# Shaping an antibody Fv against a DUF2249 protein

The target was a DUF2249 domain-containing protein, or possibly one domain of it. Its site centred on a helical stretch from leucine to glutamate, flanked by an arginine-bearing helix and by nearby strands and loops.

Target sequence: MTWIRAAAPARPQAGRSFHQETAVSDSTAAPDYTAHPFDARGIARRFRHSAIFGALGALEPGEAMRFVNDHDPLPLLAQLSERFGDRIEILYRQRQQGAIVIDFVVRA

Starting Fv: VH: QVQLKESGPGLVAPSQSLSITCTVSGLSLTDPVDNWVRQPPGKGLEWLGMILESGTTYYNSTLKSRLSISKDNSKSQIFLKMNSLQTIDDARYYCVRLNLIGKPREYWGQGTLVTVSA VL: QAVVTQESALTTSPGETVTLTCRSSTGVVDYDYVYNWVQEKPDHLFTGLIGATSSRLPGVPARFSGSLIGDKAALTITGAQTEDEAIYFCALLTNTYIVFGGGTKLTVL

In silico complex, binder last:
Amino acid sequence: MTWIRAAAPARPQAGRSFHQETAVSDSTAAPDYTAHPFDARGIARRFRHSAIFGALGALEPGEAMRFVNDHDPLPLLAQLSERFGDRIEILYRQRQQGAIVIDFVVRA
Amino acid sequence: QVQLKESGPGLVAPSQSLSITCTVSGLSLTDPVDNWVRQPPGKGLEWLGMILESGTTYYNSTLKSRLSISKDNSKSQIFLKMNSLQTIDDARYYCVRLNLIGKPREYWGQGTLVTVSA
Amino acid sequence: QAVVTQESALTTSPGETVTLTCRSSTGVVDYDYVYNWVQEKPDHLFTGLIGATSSRLPGVPARFSGSLIGDKAALTITGAQTEDEAIYFCALLTNTYIVFGGGTKLTVL
Repeated sequence: MTWIRAAAPARPQAGRSFHQETAVSDSTAAPDYTAHPFDARGIARRFRHSAIFGALGALEPGEAMRFVNDHDPLPLLAQLSERFGDRIEILYRQRQQGAIVIDFVVRA
Repeated sequence: QVQLKESGPGLVAPSQSLSITCTVSGLSLTDPVDNWVRQPPGKGLEWLGMILESGTTYYNSTLKSRLSISKDNSKSQIFLKMNSLQTIDDARYYCVRLNLIGKPREYWGQGTLVTVSA
Repeated sequence: QAVVTQESALTTSPGETVTLTCRSSTGVVDYDYVYNWVQEKPDHLFTGLIGATSSRLPGVPARFSGSLIGDKAALTITGAQTEDEAIYFCALLTNTYIVFGGGTKLTVL
């Protein structure tokens, strides 16, 4: 199953903020990055933050963590934005309660 | 600049329902988290609930049975409905927009006073 | 649901450094929570100060900073000014709810 976010039609490299014009449901486009799956639901809470930040820190520009979770990870989104700023781009691939998929894309 | 303005009824009879509209103007960043908050006279802040960009809602667990939050993106409006009001619900009601992705932002409305009186 | 506790009141003087604290009954779990700080001034004027525990919001004076100290979130005002006399609320942000502390009344004499 291929996931796409109904987001901006283009994916500029560095510096792109999270902007959205119109939702598009299930069409597919190849991303301009390599996504590595990361399912937080199977990680003990004690290790989850370190695992996320450690794994994300190991990625190079052009790679992404494809993060899977039960709900929108609001504190994590705030923490990522504060710590990494424009070096990462946050792209929702699926946003249904119980099945949240987000690409944290390393741009720099 | 983003501005929020609450519009509500002012007075509500006991046991009746409250409806407040928050109108958002100005350019807003994507993916807001919109919240309703109240402050009873002389007291602190109480969070009522939130609505995410996706439409997902969460509510204060002690008030959940009486609350409904919705929105109309075409009008840039967020709505609060609260049922079965009593005098303990006297407060100034605020809408609050958070932007968590990118540079953090937090915008408060001026609040609207709601008084429950017979 | 979490309970968030703040000092009810603190007094400082112009030029002094003062730290307000915020403790959650959930403990300090920076993986699942962030803390926001909000200032209330007359007449019902609320201004966000700190987001994501340590990130100063636009337009907020540099004397305001947020941090974690031990098991508490902290708002530090370095070189307090008379206009900083206000009520300060800590807010715990979780994945599914927000909880405010009771607020700290800061007096600057």

Binder residues carry the prefix H: for the heavy chain or L: for the light chain, and target residues carry none. Numbering runs sequentially along each chain. All structures and shifts in binding were computed, not measured. Each round tested one change on the working design, the best one up to that point.

## The edges of the site

Round 1 changed S to N at position L:54, in CDR-L2, where the serine hydrogen-bonded to E82. The predicted outcome was no real change in binding, so the serine stayed. Asparagine rested against E82 without the hydrogen bond, suggesting that this bond contributed little.

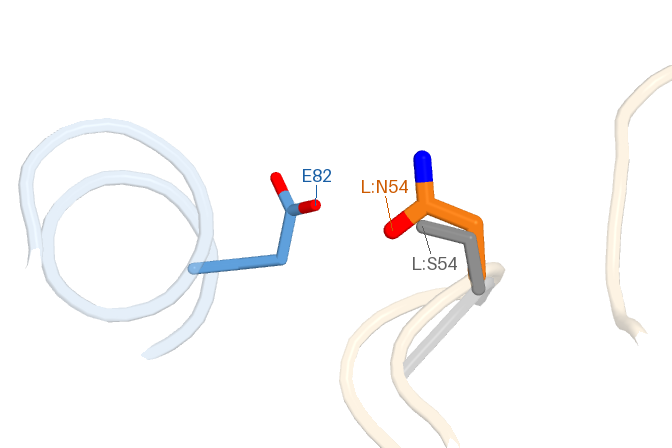
S to N at L:54 beside E82, with the old side chain gray, the new one orange and target residues blue. The close-ups each come from a single predicted structure, whose polar contacts are dashed; the text counts only contacts that most of the models share.

Round 2 changed D to W at position H:31, in CDR-H1, where the aspartate formed a salt bridge with R95. The predicted effect was negative, and the change was dropped. Tryptophan lay against A6 and R95, and H:M50 met L74. These contacts apparently could not repay the loss of a charge partner for the arginine.

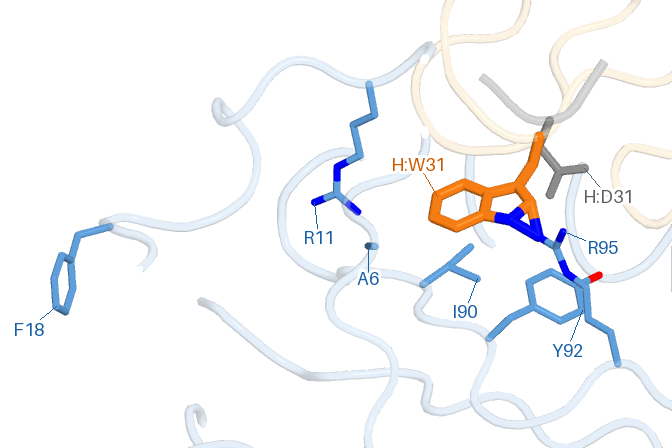
D to W at H:31, with A6, F18, Y92 and R95.

Round 3 changed Y to N at position L:33, in CDR-L1, where the tyrosine only grazed P75 and Q79. Judged against the working design, it left predicted binding about the same and was not kept. Asparagine grazed the same residues, and H:M50 again met L74. The ring had probably been doing little.

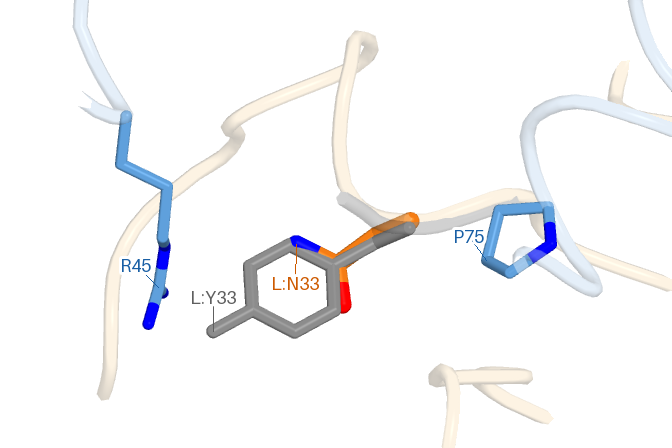
Y to N at L:33, with R45 and P75.

Round 4 changed T to S at position H:30, in CDR-H1, where the threonine sat against F18 and Q20. The modelled outcome was essentially no change, and threonine remained. Serine held no lasting contact, so this touch on the target's N-terminal region was probably incidental.

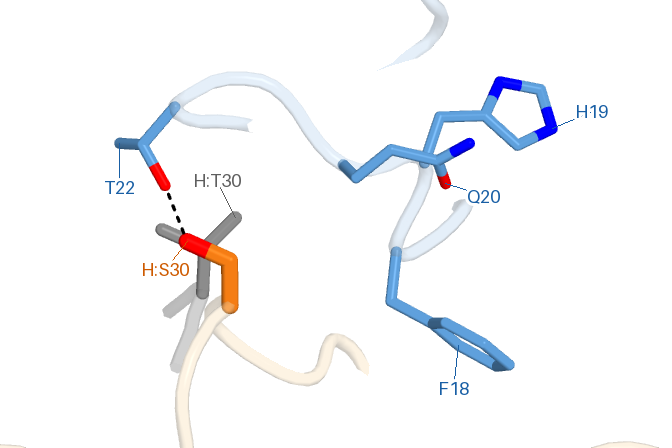
T to S at H:30, with F18, H19 and Q20.

## The helices and the R95 strand

Round 5 changed Y to E at position L:31, in CDR-L1, where the tyrosine leaned on H49. The predicted effect was positive, and the change entered the working design. Glutamate fitted against R48, H49 and L76, hydrogen-bonded to the H49 backbone, and made a backbone-to-backbone hydrogen bond with L76. The backbone of L:Y33 also bonded to Q79. Removing the bulky ring may have let the loop settle closer to the helices.

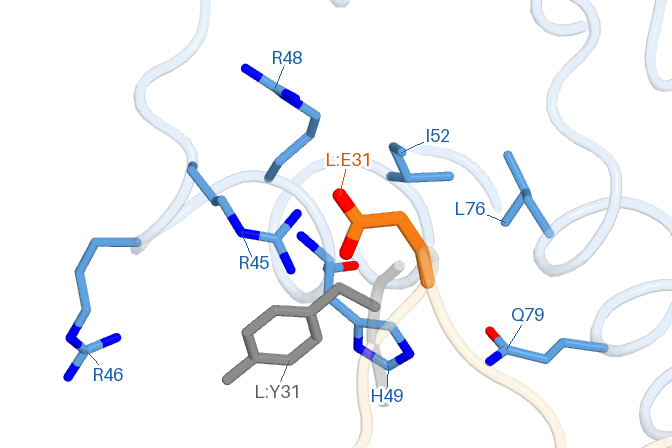
Y to E at L:31, with R48, H49, L76 and Q79.

Round 6 changed S to D at position H:54, in CDR-H2, where the serine lay against R95. Compared with the working design, it greatly diminished predicted binding and was discarded. Aspartate found no stable partner, and the binder shifted, parting H:L52 from D72 and H:L100 from A78. An acid beside an arginine can look attractive, but this one may have been repelled by D72 or too costly to strip of water.

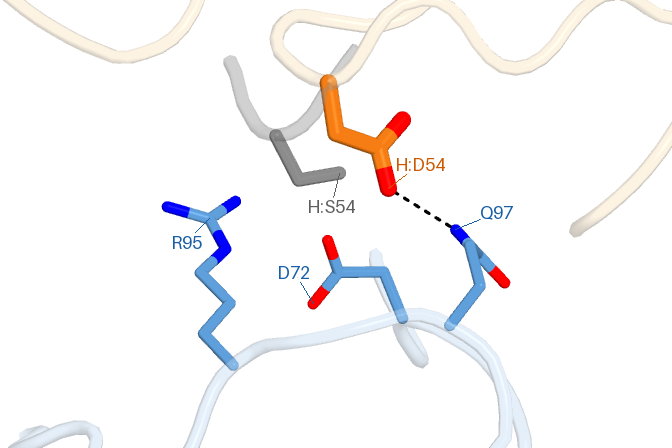
S to D at H:54, with D72, R95 and Q97.

Round 7 changed P to L at position H:104, in CDR-H3, where the proline had no consistent contact. The predicted outcome was an improvement, and leucine was carried forward. It packed against A78, S81 and E82. Elsewhere, H:M50 met L74 and L:S55 met E82, while L:Y33 lost its bond to Q79. The longer nonpolar side chain probably covered helix surface beyond proline's reach.

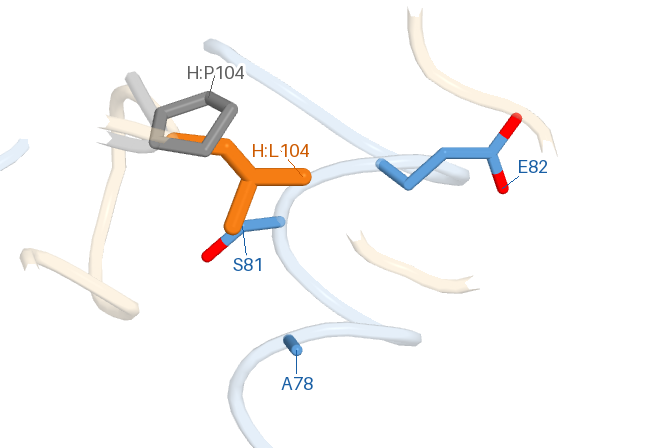
P to L at H:104, with A78, S81 and E82.

## The first loop of each chain

Round 8 again changed T to S at position H:30, where the threonine by now had no regular partner. The computed effect was neutral, and threonine stayed. Serine found no partner either, consistent with a position outside the main interface.

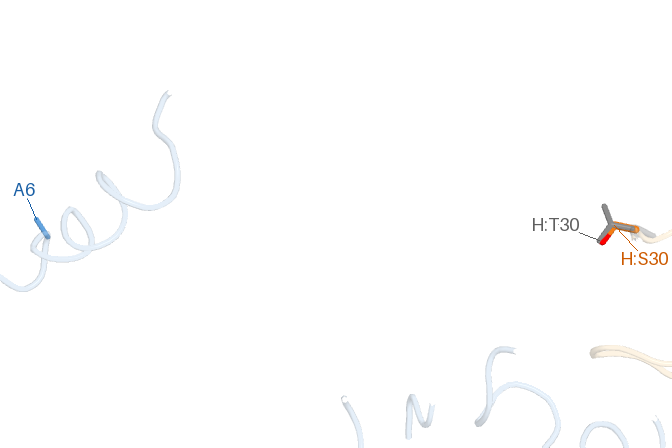
T to S at H:30, with A6.

Round 9 changed D to E at position L:32, in CDR-L1, where the aspartate formed a salt bridge with R45. Against the working design, it made no clear difference to predicted binding and was not adopted. Glutamate packed on R45 and bridged to both R45 and R48. Exposed salt bridges compete with water, which may explain why the extra pairing brought nothing.

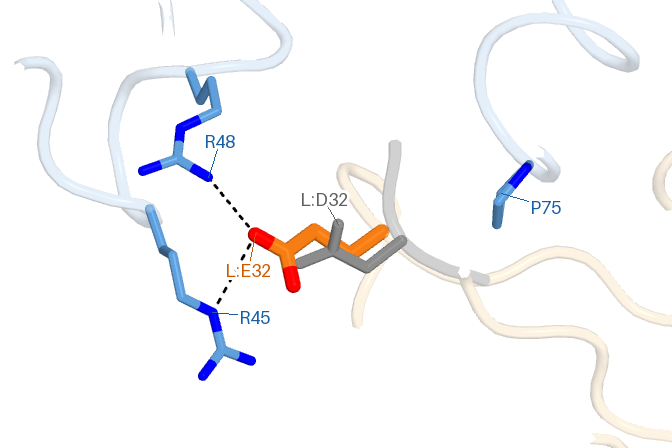
D to E at L:32, with R45, R48 and P75.

Round 10 changed D to L at position L:30, in CDR-L1, whose backbone hydrogen-bonded to Q79. The predicted outcome was little or no change, so aspartate remained. Leucine kept that bond, which needs no particular side chain. However, L:E31 lost its hydrogen bonds to H49 and L76 and its packing on L76, hinting that those contacts were dispensable.

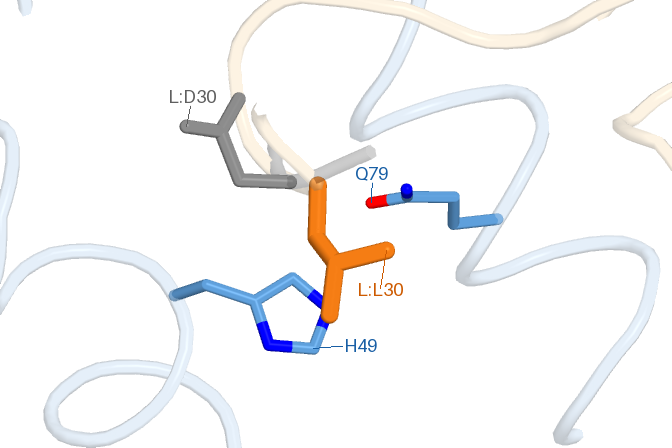
D to L at L:30, with H49 and Q79.

Round 11 changed D to H at position L:32, replacing the aspartate paired with R45. The modelled effect was neutral, and the change was set aside. Histidine lay against R45 without a salt bridge, and L:Y33 also reached that arginine. Packing seemed able to stand in for charge here.

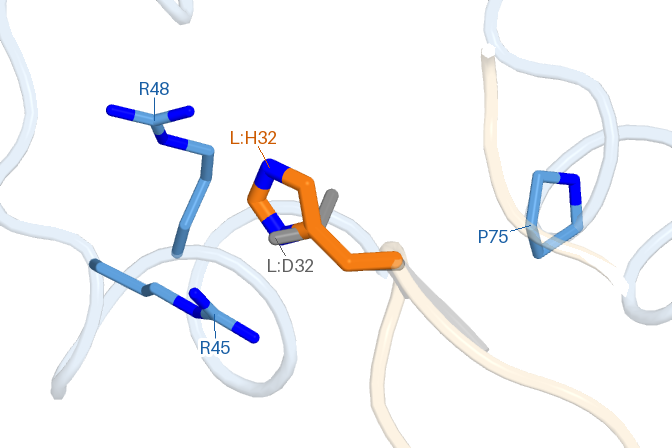
D to H at L:32, with R45, R48 and P75.

Round 12 changed V to G at position L:29, in CDR-L1, where the valine just brushed Q79. Relative to the working design, it left expected binding about level, and valine was retained. Glycine made no persistent contact, while the L:E31 backbone gained a hydrogen bond to H49. The valine probably offered the target little.

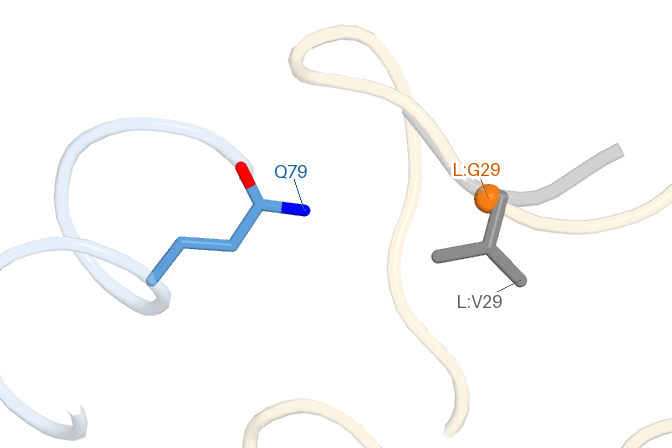
V to G at L:29, with Q79.

## Around H71, Q97 and H49

Round 13 changed Y to N at position H:58, in CDR-H2, where the tyrosine skimmed H71 and Q97. The predicted outcome was no appreciable change, and tyrosine stayed. Asparagine lost even those light touches, which had likely been too faint to matter.

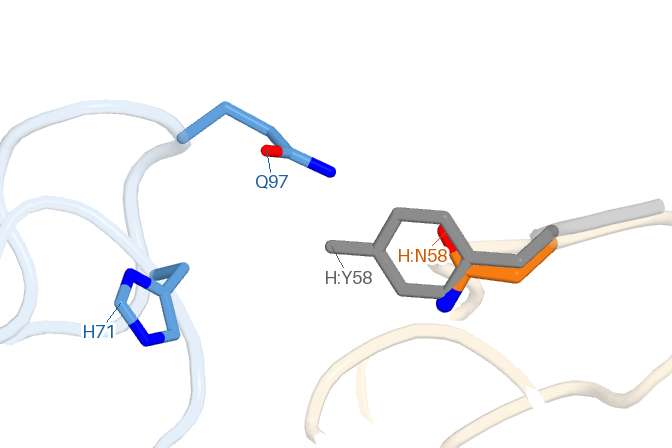
Y to N at H:58, with H71 and Q97.

Round 14 changed T to S at position H:56, in CDR-H2, where the threonine lightly touched Q97. The predicted effect was neutral, so the change was not kept. Serine touched Q97 just as lightly, suggesting that the missing methyl group had no real role.

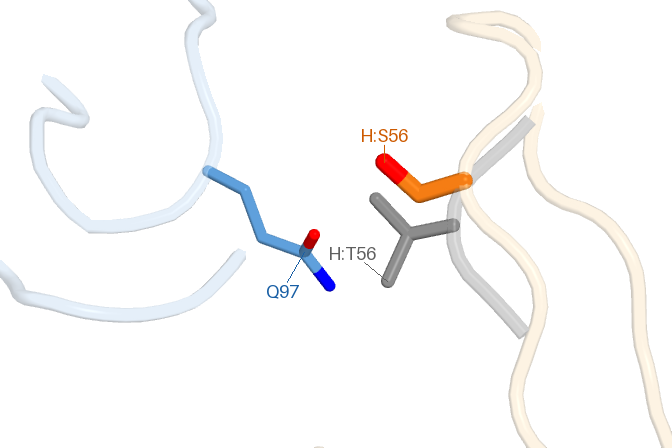
T to S at H:56, with Q97.

Round 15 changed E to A at position L:31, where the glutamate packed against R48, H49 and L76 and hydrogen-bonded to the latter two. Judged against the working design, it gave about the same predicted binding, and glutamate remained. Alanine kept only the packing on H49, while H:Y58 met H71 and L:D32 bridged to R48. The gain in round 5 therefore probably owed more to removing tyrosine than to adding glutamate.

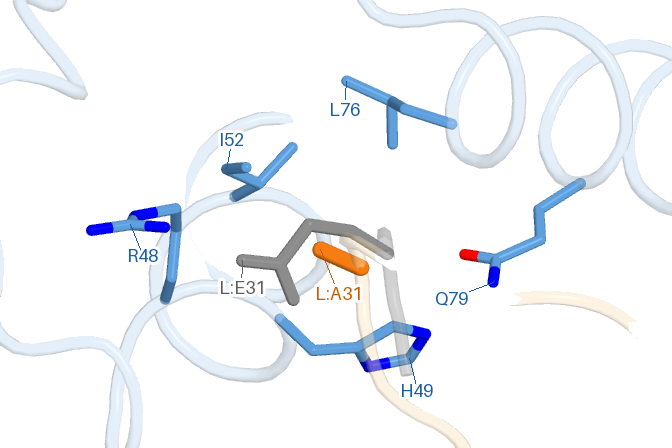
E to A at L:31, with R48, H49 and L76.

## What this target wants

The best design carried Y to E at position L:31 and P to L at position H:104. It was predicted to bind far better than the start, with a confidently modelled interface.

Final Fv: VH: QVQLKESGPGLVAPSQSLSITCTVSGLSLTDPVDNWVRQPPGKGLEWLGMILESGTTYYNSTLKSRLSISKDNSKSQIFLKMNSLQTIDDARYYCVRLNLIGKLREYWGQGTLVTVSA VL: QAVVTQESALTTSPGETVTLTCRSSTGVVDEDYVYNWVQEKPDHLFTGLIGATSSRLPGVPARFSGSLIGDKAALTITGAQTEDEAIYFCALLTNTYIVFGGGTKLTVL

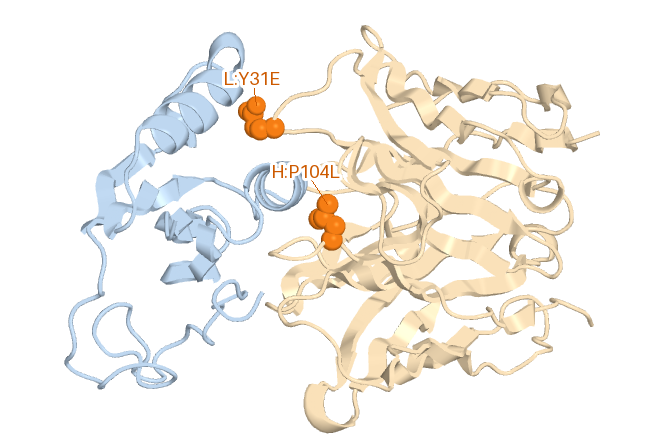
The final complex, with the target pale blue, the binder pale orange and side chains that differ from the start as orange spheres.

The predictions favored nonpolar cover for the central helix and its surroundings. H:V33, H:M50, H:L52 and H:L100 gathered around L74, H:I101 met L77 and I90, and L:V34 and L:A52 covered P75, Q79, A78 and E82. Hydrogen bonds from the backbones of H:L100 and H:G102 to S81, and from L:N95 to the L74 backbone, completed this core. These positions were never varied, so their importance is inferred from the models.

Among the tested positions, the predictions favored leucine at H:104 against A78, S81 and E82, and a side chain slimmer than tyrosine at L:31, either glutamate or alanine. Near R95, they favored keeping aspartate at H:31 and a small, neutral serine at H:54. They argued against tryptophan at H:31 and, most strongly, aspartate at H:54. Position L:32 accepted either acid or histidine beside R45, and shrinking side chains that only grazed the rim brought no predicted gain.